# Side-chain changes in a nanobody modelled against creatininase

The starting design was a nanobody (VHH) of 116 residues, which sat against a patch of helices and loops on a creatininase from Actinomycetota. All structures and binding outcomes described here were computational estimates, and none was measured.

Target sequence: MPRWCDLTRDEVAEAARSGAVAVLPLGAIEQHGAHLPTGTDALLAGAAADAAVTRTRDIVLPAVVYGCSLGHTAHWPGTLSLSVATLTAVVTDIGRWVVTSGFQKLVVINSHATNGPSAQSALLTLRHEHPSLRTCFASLYDITAQAHAGYFSDADDPHANAAETSMVLHLDPGLVSLDRAVDEEDRTLRRVLTYSMPDVTRSGVVGRPTSATTESGAALFAAIVDGIARLLEQVRAETDPIPDRPAEPLPVDHHPPSKGPS

Starting nanobody sequence: QLQLVESGGGLVQAGGSLRLSCTASGSTKFMGWFRQGPGKEREFVAYINVDSGKMYYADSVKGRFTISRDNAKNTLYLQMNSLKSEDTAVYYCAAIERGLQFDLVWGKGTRVTVSS

Residues were numbered sequentially along each chain, without an antibody numbering scheme. The binder's Phe30, Phe44, Tyr47, Tyr56, Ile96 and Leu104 lay along a helical stretch of the target from Ala145 to Phe152, with Tyr47 hydrogen-bonded to target His148. Binder Lys29 and Asn49 engaged Asp156 in the following loop, Glu41 formed a salt bridge with target Arg230, and Phe102 rested among several target helices.

## 1. Tyrosine in place of Ser52

The first mutant carried tyrosine in place of the binder's Ser52, and computed binding went down. The serine had only grazed the target loop residues Asp156 and Leu189. A large ring may have been hard to fit beside these loops, but the mutant could not be placed reliably enough to show this. The starting design was retained.

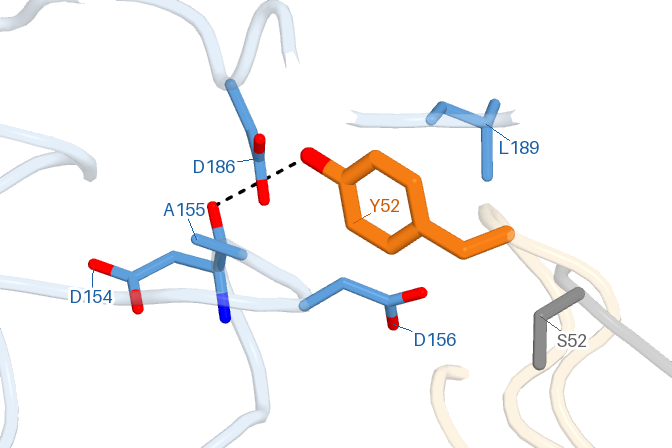
Tyrosine (orange) in place of Ser52 (gray), with target Asp154, Ala155, Asp156, Asp186 and Leu189 in blue. Dashes in these pictures mark polar contacts in a single prediction; some don't hold up in repeat predictions, and the text doesn't count them.

## 2. Histidine in place of Tyr47

Computed binding went down with histidine in place of Tyr47. The tyrosine had lain against target Ala145 and His148 and formed a hydrogen bond with the latter. Histidine is also aromatic and polar, but its shorter reach may not have served both roles. The mutant's position on the target was uncertain, and Tyr47 was kept.

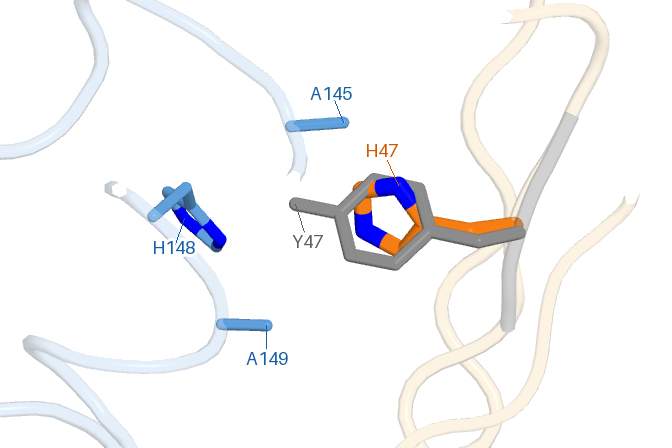
Histidine in place of Tyr47, overlaid on the earlier design's pose, with target Ala145, His148 and Ala149.

## 3. Histidine in place of Gly99

With histidine in place of Gly99, computed binding went down. The glycine had made no lasting contact with the target and the mutant gave no dependable pose, so contacts did not explain the result. The binder's loop may have needed glycine's small size or backbone freedom here. The change was dropped.

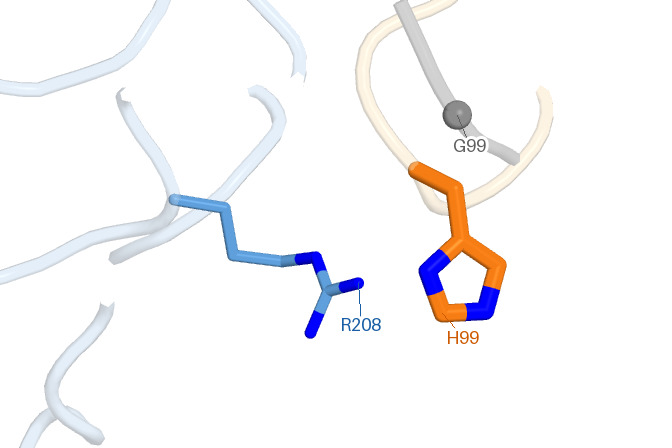
Histidine in place of Gly99, with target Arg208.

## 4. Valine in place of Phe30

Valine in place of Phe30 sent computed binding down. The phenyl ring had covered target His148, Ala149 and Phe152, which lay together on one face of a helix. A short, branched side chain probably could not span that surface, although the mutant's own contacts were not established. Phe30 stayed.

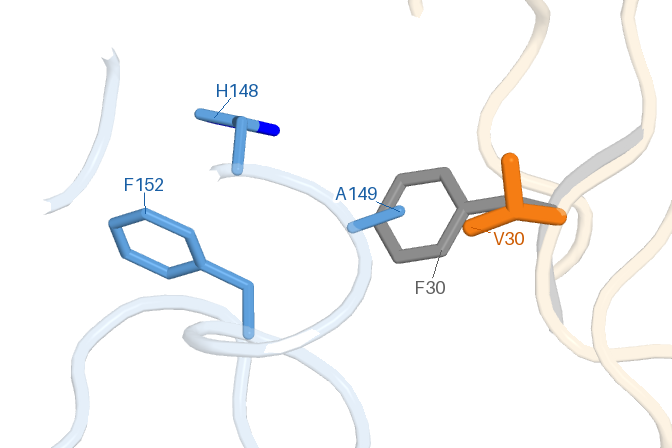
Valine in place of Phe30, overlaid on the earlier design's pose, with target His148, Ala149 and Phe152.

## 5. Tryptophan in place of Lys29

This mutant had tryptophan in place of Lys29, and its computed binding went down. The lysine had rested against target Ser153 and formed a salt bridge with Asp156. No trustworthy pose emerged for the mutant, but a bulky, neutral indole cannot supply that charge pairing, which plausibly contributed to the loss. Lys29 was retained.

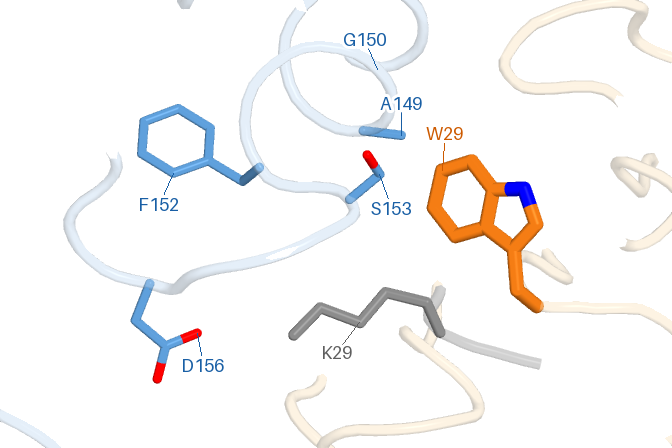
Tryptophan in place of Lys29, with target Ala149, Gly150, Phe152, Ser153 and Asp156.

## 6. Threonine in place of Tyr47 and isoleucine in place of Leu100

When threonine in place of Tyr47 was combined with isoleucine in place of Leu100, computed binding went down. Threonine was probably too short to reproduce the tyrosine's contacts with target Ala145 and His148, whereas Leu100 had no stable contact to lose. The mutant could not be positioned with confidence, and the effects of the two changes could not be separated. Neither was kept.

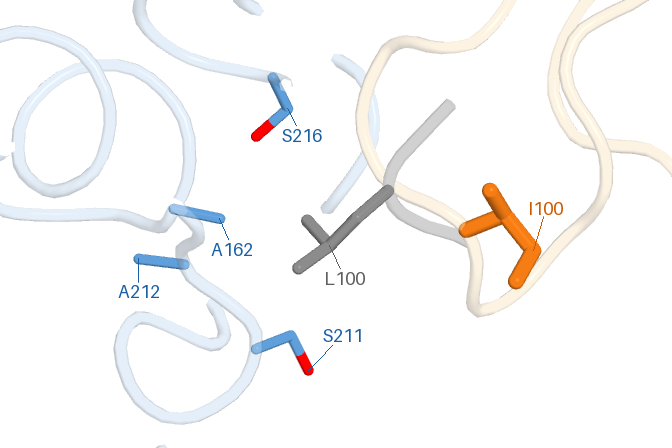
Isoleucine in place of Leu100, with target Ala162, Ser211, Ala212 and Ser216.

## 7. Leucine in place of Phe102

With leucine in place of Phe102, computed binding went up. The phenylalanine had touched target Gly150, Ala162, Ala163, Ser166, Ser216 and Leu220, while the leucine met only Ala163 and Ser216. Elsewhere, binder Lys29 gained a hydrogen bond to the backbone of target Phe152.

Touching more of the target was therefore no guarantee of a better fit. The rigid ring may have crowded this site between helices, and the smaller, still hydrophobic leucine may have let the rest of the binder settle. This mutant became the best design so far.

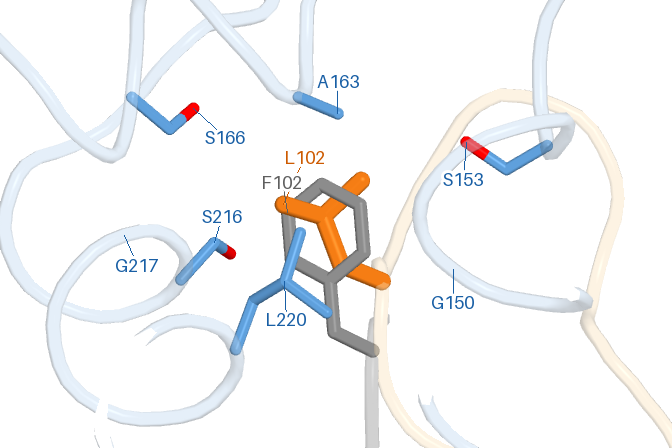
Leucine in place of Phe102, with target residues including Gly150, Ala163, Ser166, Ser216 and Leu220.

## 8. Asparagine in place of Tyr47

Asparagine in place of Tyr47, made in the Leu102 design, brought computed binding down sharply. In that design the tyrosine both lay against target His148 and hydrogen-bonded to it, but the mutant had no reliable placement. Like histidine and threonine, asparagine can form hydrogen bonds, so polarity without tyrosine's length and ring surface appeared insufficient. The change was discarded.

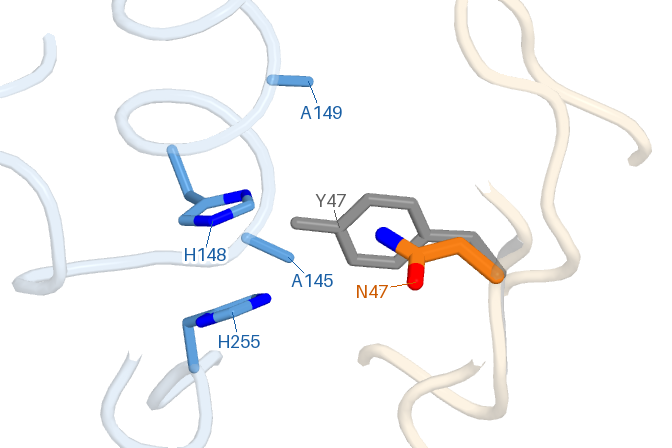
Asparagine in place of Tyr47, overlaid on the earlier design's pose, with target Ala145, His148, Ala149 and His255.

## 9. Leucine in place of Phe30

Computed binding went far down with leucine in place of Phe30. The ring had been seated on target His148, Ala149 and Phe152, and where the leucine sat remained uncertain. Together with the valine result, this suggested that the site preferred a broad, flat aromatic group to a smaller aliphatic one. Phe30 was kept.

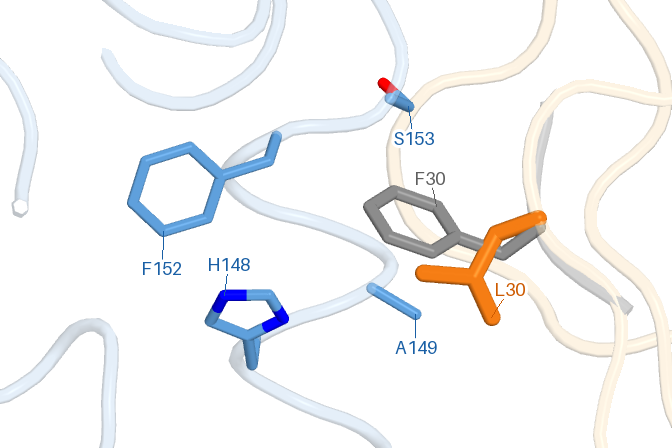
Leucine in place of Phe30, overlaid on the earlier design's pose, with target His148, Ala149, Phe152 and Ser153.

## 10. Asparagine in place of Tyr56

For the mutant with asparagine in place of Tyr56, computed binding went down by a wide margin. The tyrosine had leaned on target His148, as had binder Phe30 and Tyr47. A small amide may have left a gap in this aromatic group, though the modelled complex was too uncertain to confirm it. The best design so far was unchanged.

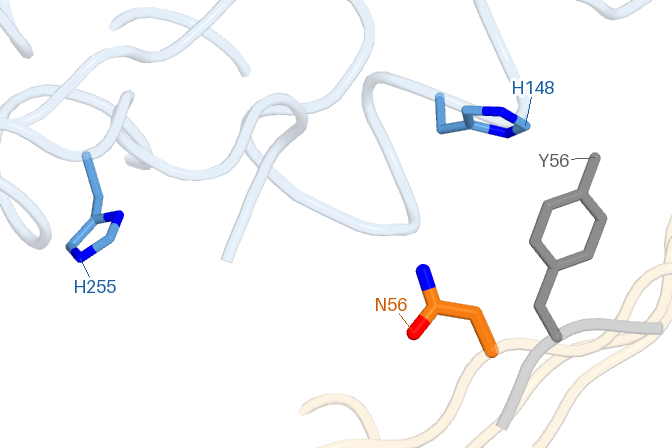
Asparagine in place of Tyr56, with target His148 and His255.

## 11. Threonine in place of Met55 and glutamate in place of Asp103

Threonine in place of Met55 was combined with glutamate in place of Asp103, and computed binding went up. Neither residue at position 55 made steady contact with the target. Asp103 had only brushed target Ala219 and Leu220, whereas glutamate, with the same charge and one more methylene, settled against Ala219. The added reach may have helped, but an indirect effect of Thr55 could not be excluded. Both changes were carried forward alongside Leu102.

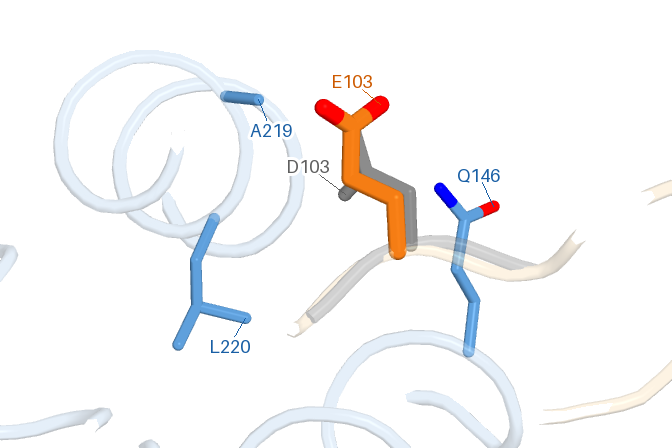
Glutamate in place of Asp103, with target Gln146, Ala219 and Leu220.

## 12. Glycine in place of Leu100

Computed binding went up with glycine in place of Leu100. Neither residue held a consistent contact with the target, so the contacts offered no explanation. Glycine may have eased the conformation of the binder loop that carried Leu102 and Glu103. The mutant became the best design so far.

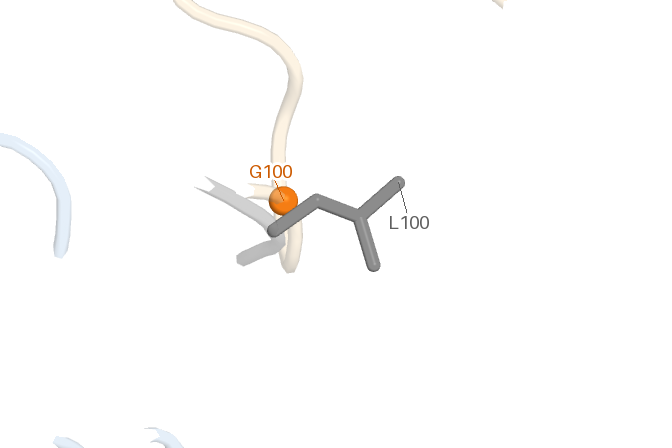
Glycine in place of Leu100, with no target residue near enough to be drawn.

## 13. Valine in place of Phe30 in the Gly100 design

Valine in place of Phe30 was tried again, now in the best design so far, and computed binding went down steeply. The phenylalanine had still covered target His148, Ala149 and Phe152, and the valine mutant again lacked a dependable pose. The changes accumulated elsewhere had apparently not relieved the need for this ring, which was retained.

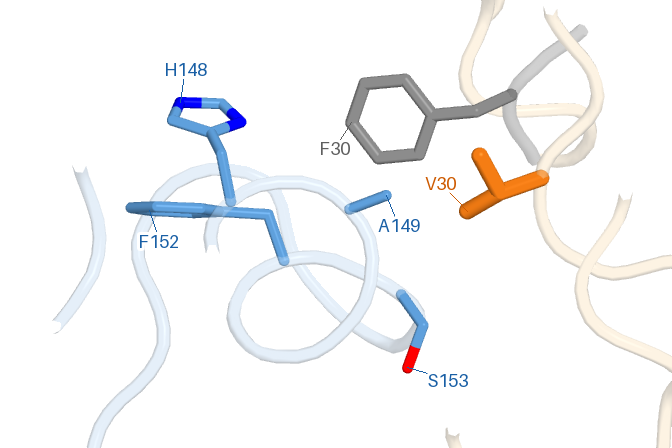
Valine in place of Phe30, with target His148, Ala149, Phe152 and Ser153.

## 14. Phenylalanine in place of Leu102 and aspartate in place of Glu103

This mutant restored two starting residues, phenylalanine in place of Leu102 and aspartate in place of Glu103, and computed binding went down. The leucine had contacted target Ala162, Ala163 and Ser216, to which the ring added Gly150, Ser166 and Leu220. The glutamate had rested on Ala219, while the aspartate merely skimmed Ser216 and Ala219. Either change, or both, could have caused the decline, and neither was adopted.

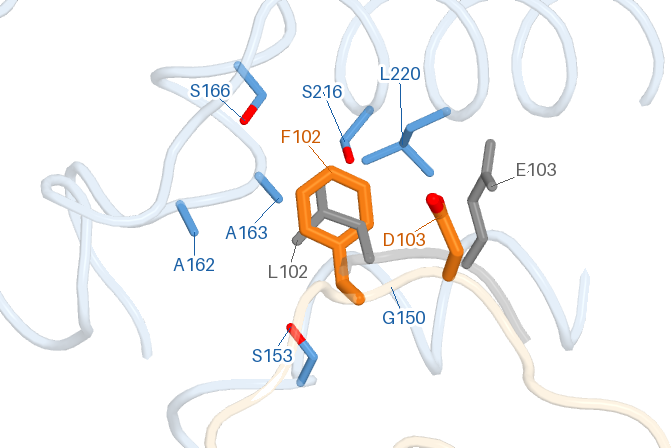
Phenylalanine in place of Leu102 and aspartate in place of Glu103, with target residues including Gly150, Ala162, Ala163, Ser166, Ser216 and Leu220.

## 15. Phenylalanine in place of Leu102

On its own, phenylalanine in place of Leu102 took computed binding down. The ring again reached target Gly150, Ser166 and Leu220 in addition to the leucine's partners, Ala162, Ala163 and Ser216. Because Glu103 remained, the loss could be assigned to position 102. Leucine had now been preferred in two backgrounds, consistent with a site suited to moderate bulk, and it was kept.

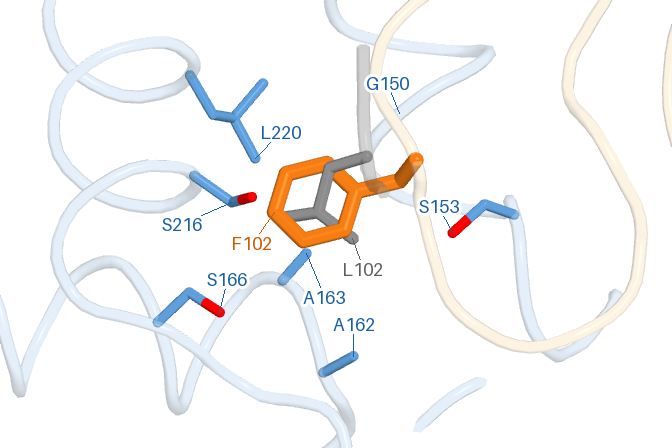
Phenylalanine in place of Leu102, with target residues including Gly150, Ala162, Ala163, Ser166, Ser216 and Leu220.

## 16. Asparagine in place of Lys29

With asparagine in place of Lys29, computed binding went down greatly. The asparagine still touched target Ser153 but made neither the salt bridge to Asp156 nor the hydrogen bond to the Phe152 backbone.

Other contacts shifted as well. Binder Phe30 left target His148 and gained Ser153, binder Phe34 met target Ala145, and binder Asn49 hydrogen-bonded to the backbone of target Phe152. The binder's Asp51 also no longer lay close to the like-charged target Asp156. The new contacts and the relief of that pairing did not compensate. As with tryptophan, the loss of a long, positively charged side chain was the likely cause, and Lys29 was retained.

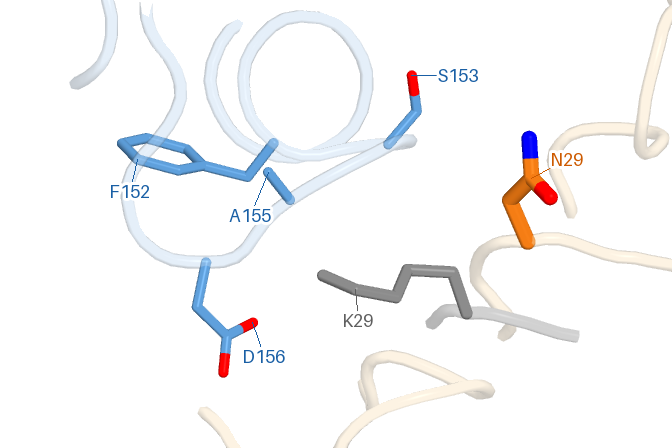
Asparagine in place of Lys29, with target Phe152, Ser153, Ala155 and Asp156.

## The best design and what the predictions favored

The best design overall was mutant 12, which had threonine in place of Met55, glycine in place of Leu100, leucine in place of Phe102 and glutamate in place of Asp103. Its computed binding was far above that of the starting design, and its interface was predicted with confidence.

Final nanobody sequence: QLQLVESGGGLVQAGGSLRLSCTASGSTKFMGWFRQGPGKEREFVAYINVDSGKTYYADSVKGRFTISRDNAKNTLYLQMNSLKSEDTAVYYCAAIERGGQLELVWGKGTRVTVSS

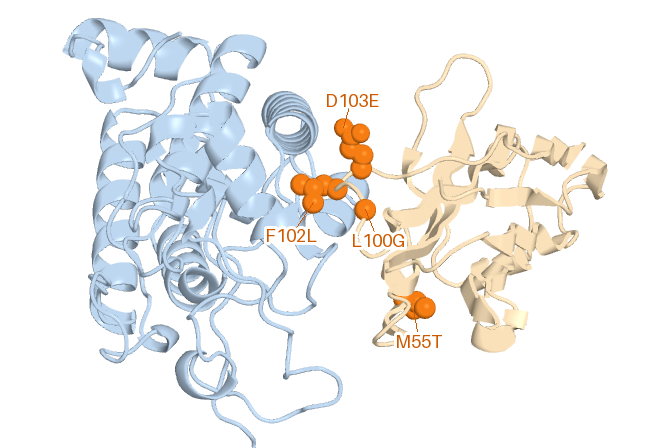
The whole final complex, with the target in pale blue, the binder in pale orange and the side chains that differ from the start as orange spheres.

The predictions favored large aromatic side chains around target His148: phenylalanine at binder position 30 and tyrosines at 47 and 56. They also favored lysine at 29, which reached both the charge of target Asp156 and the backbone of Phe152. Binder Glu41, Phe44, Asn49, Ile96 and Leu104 supplied further contacts but were never varied. Nor was Asp51, which lay on target Leu189 close to the like charge of Asp156.

In the binder's long loop, the predictions favored a medium-sized aliphatic residue at 102, against target Ala162, Ala163 and Ser216, and glycines at 99 and 100, for reasons the contacts did not reveal. Glutamate at 103 and threonine at 55 were favored as a pair, with their separate contributions unknown. The predictions argued against shrinking the aromatic residues around target His148, removing the positive charge at 29, or placing a bulky ring at 52, 99 or 102.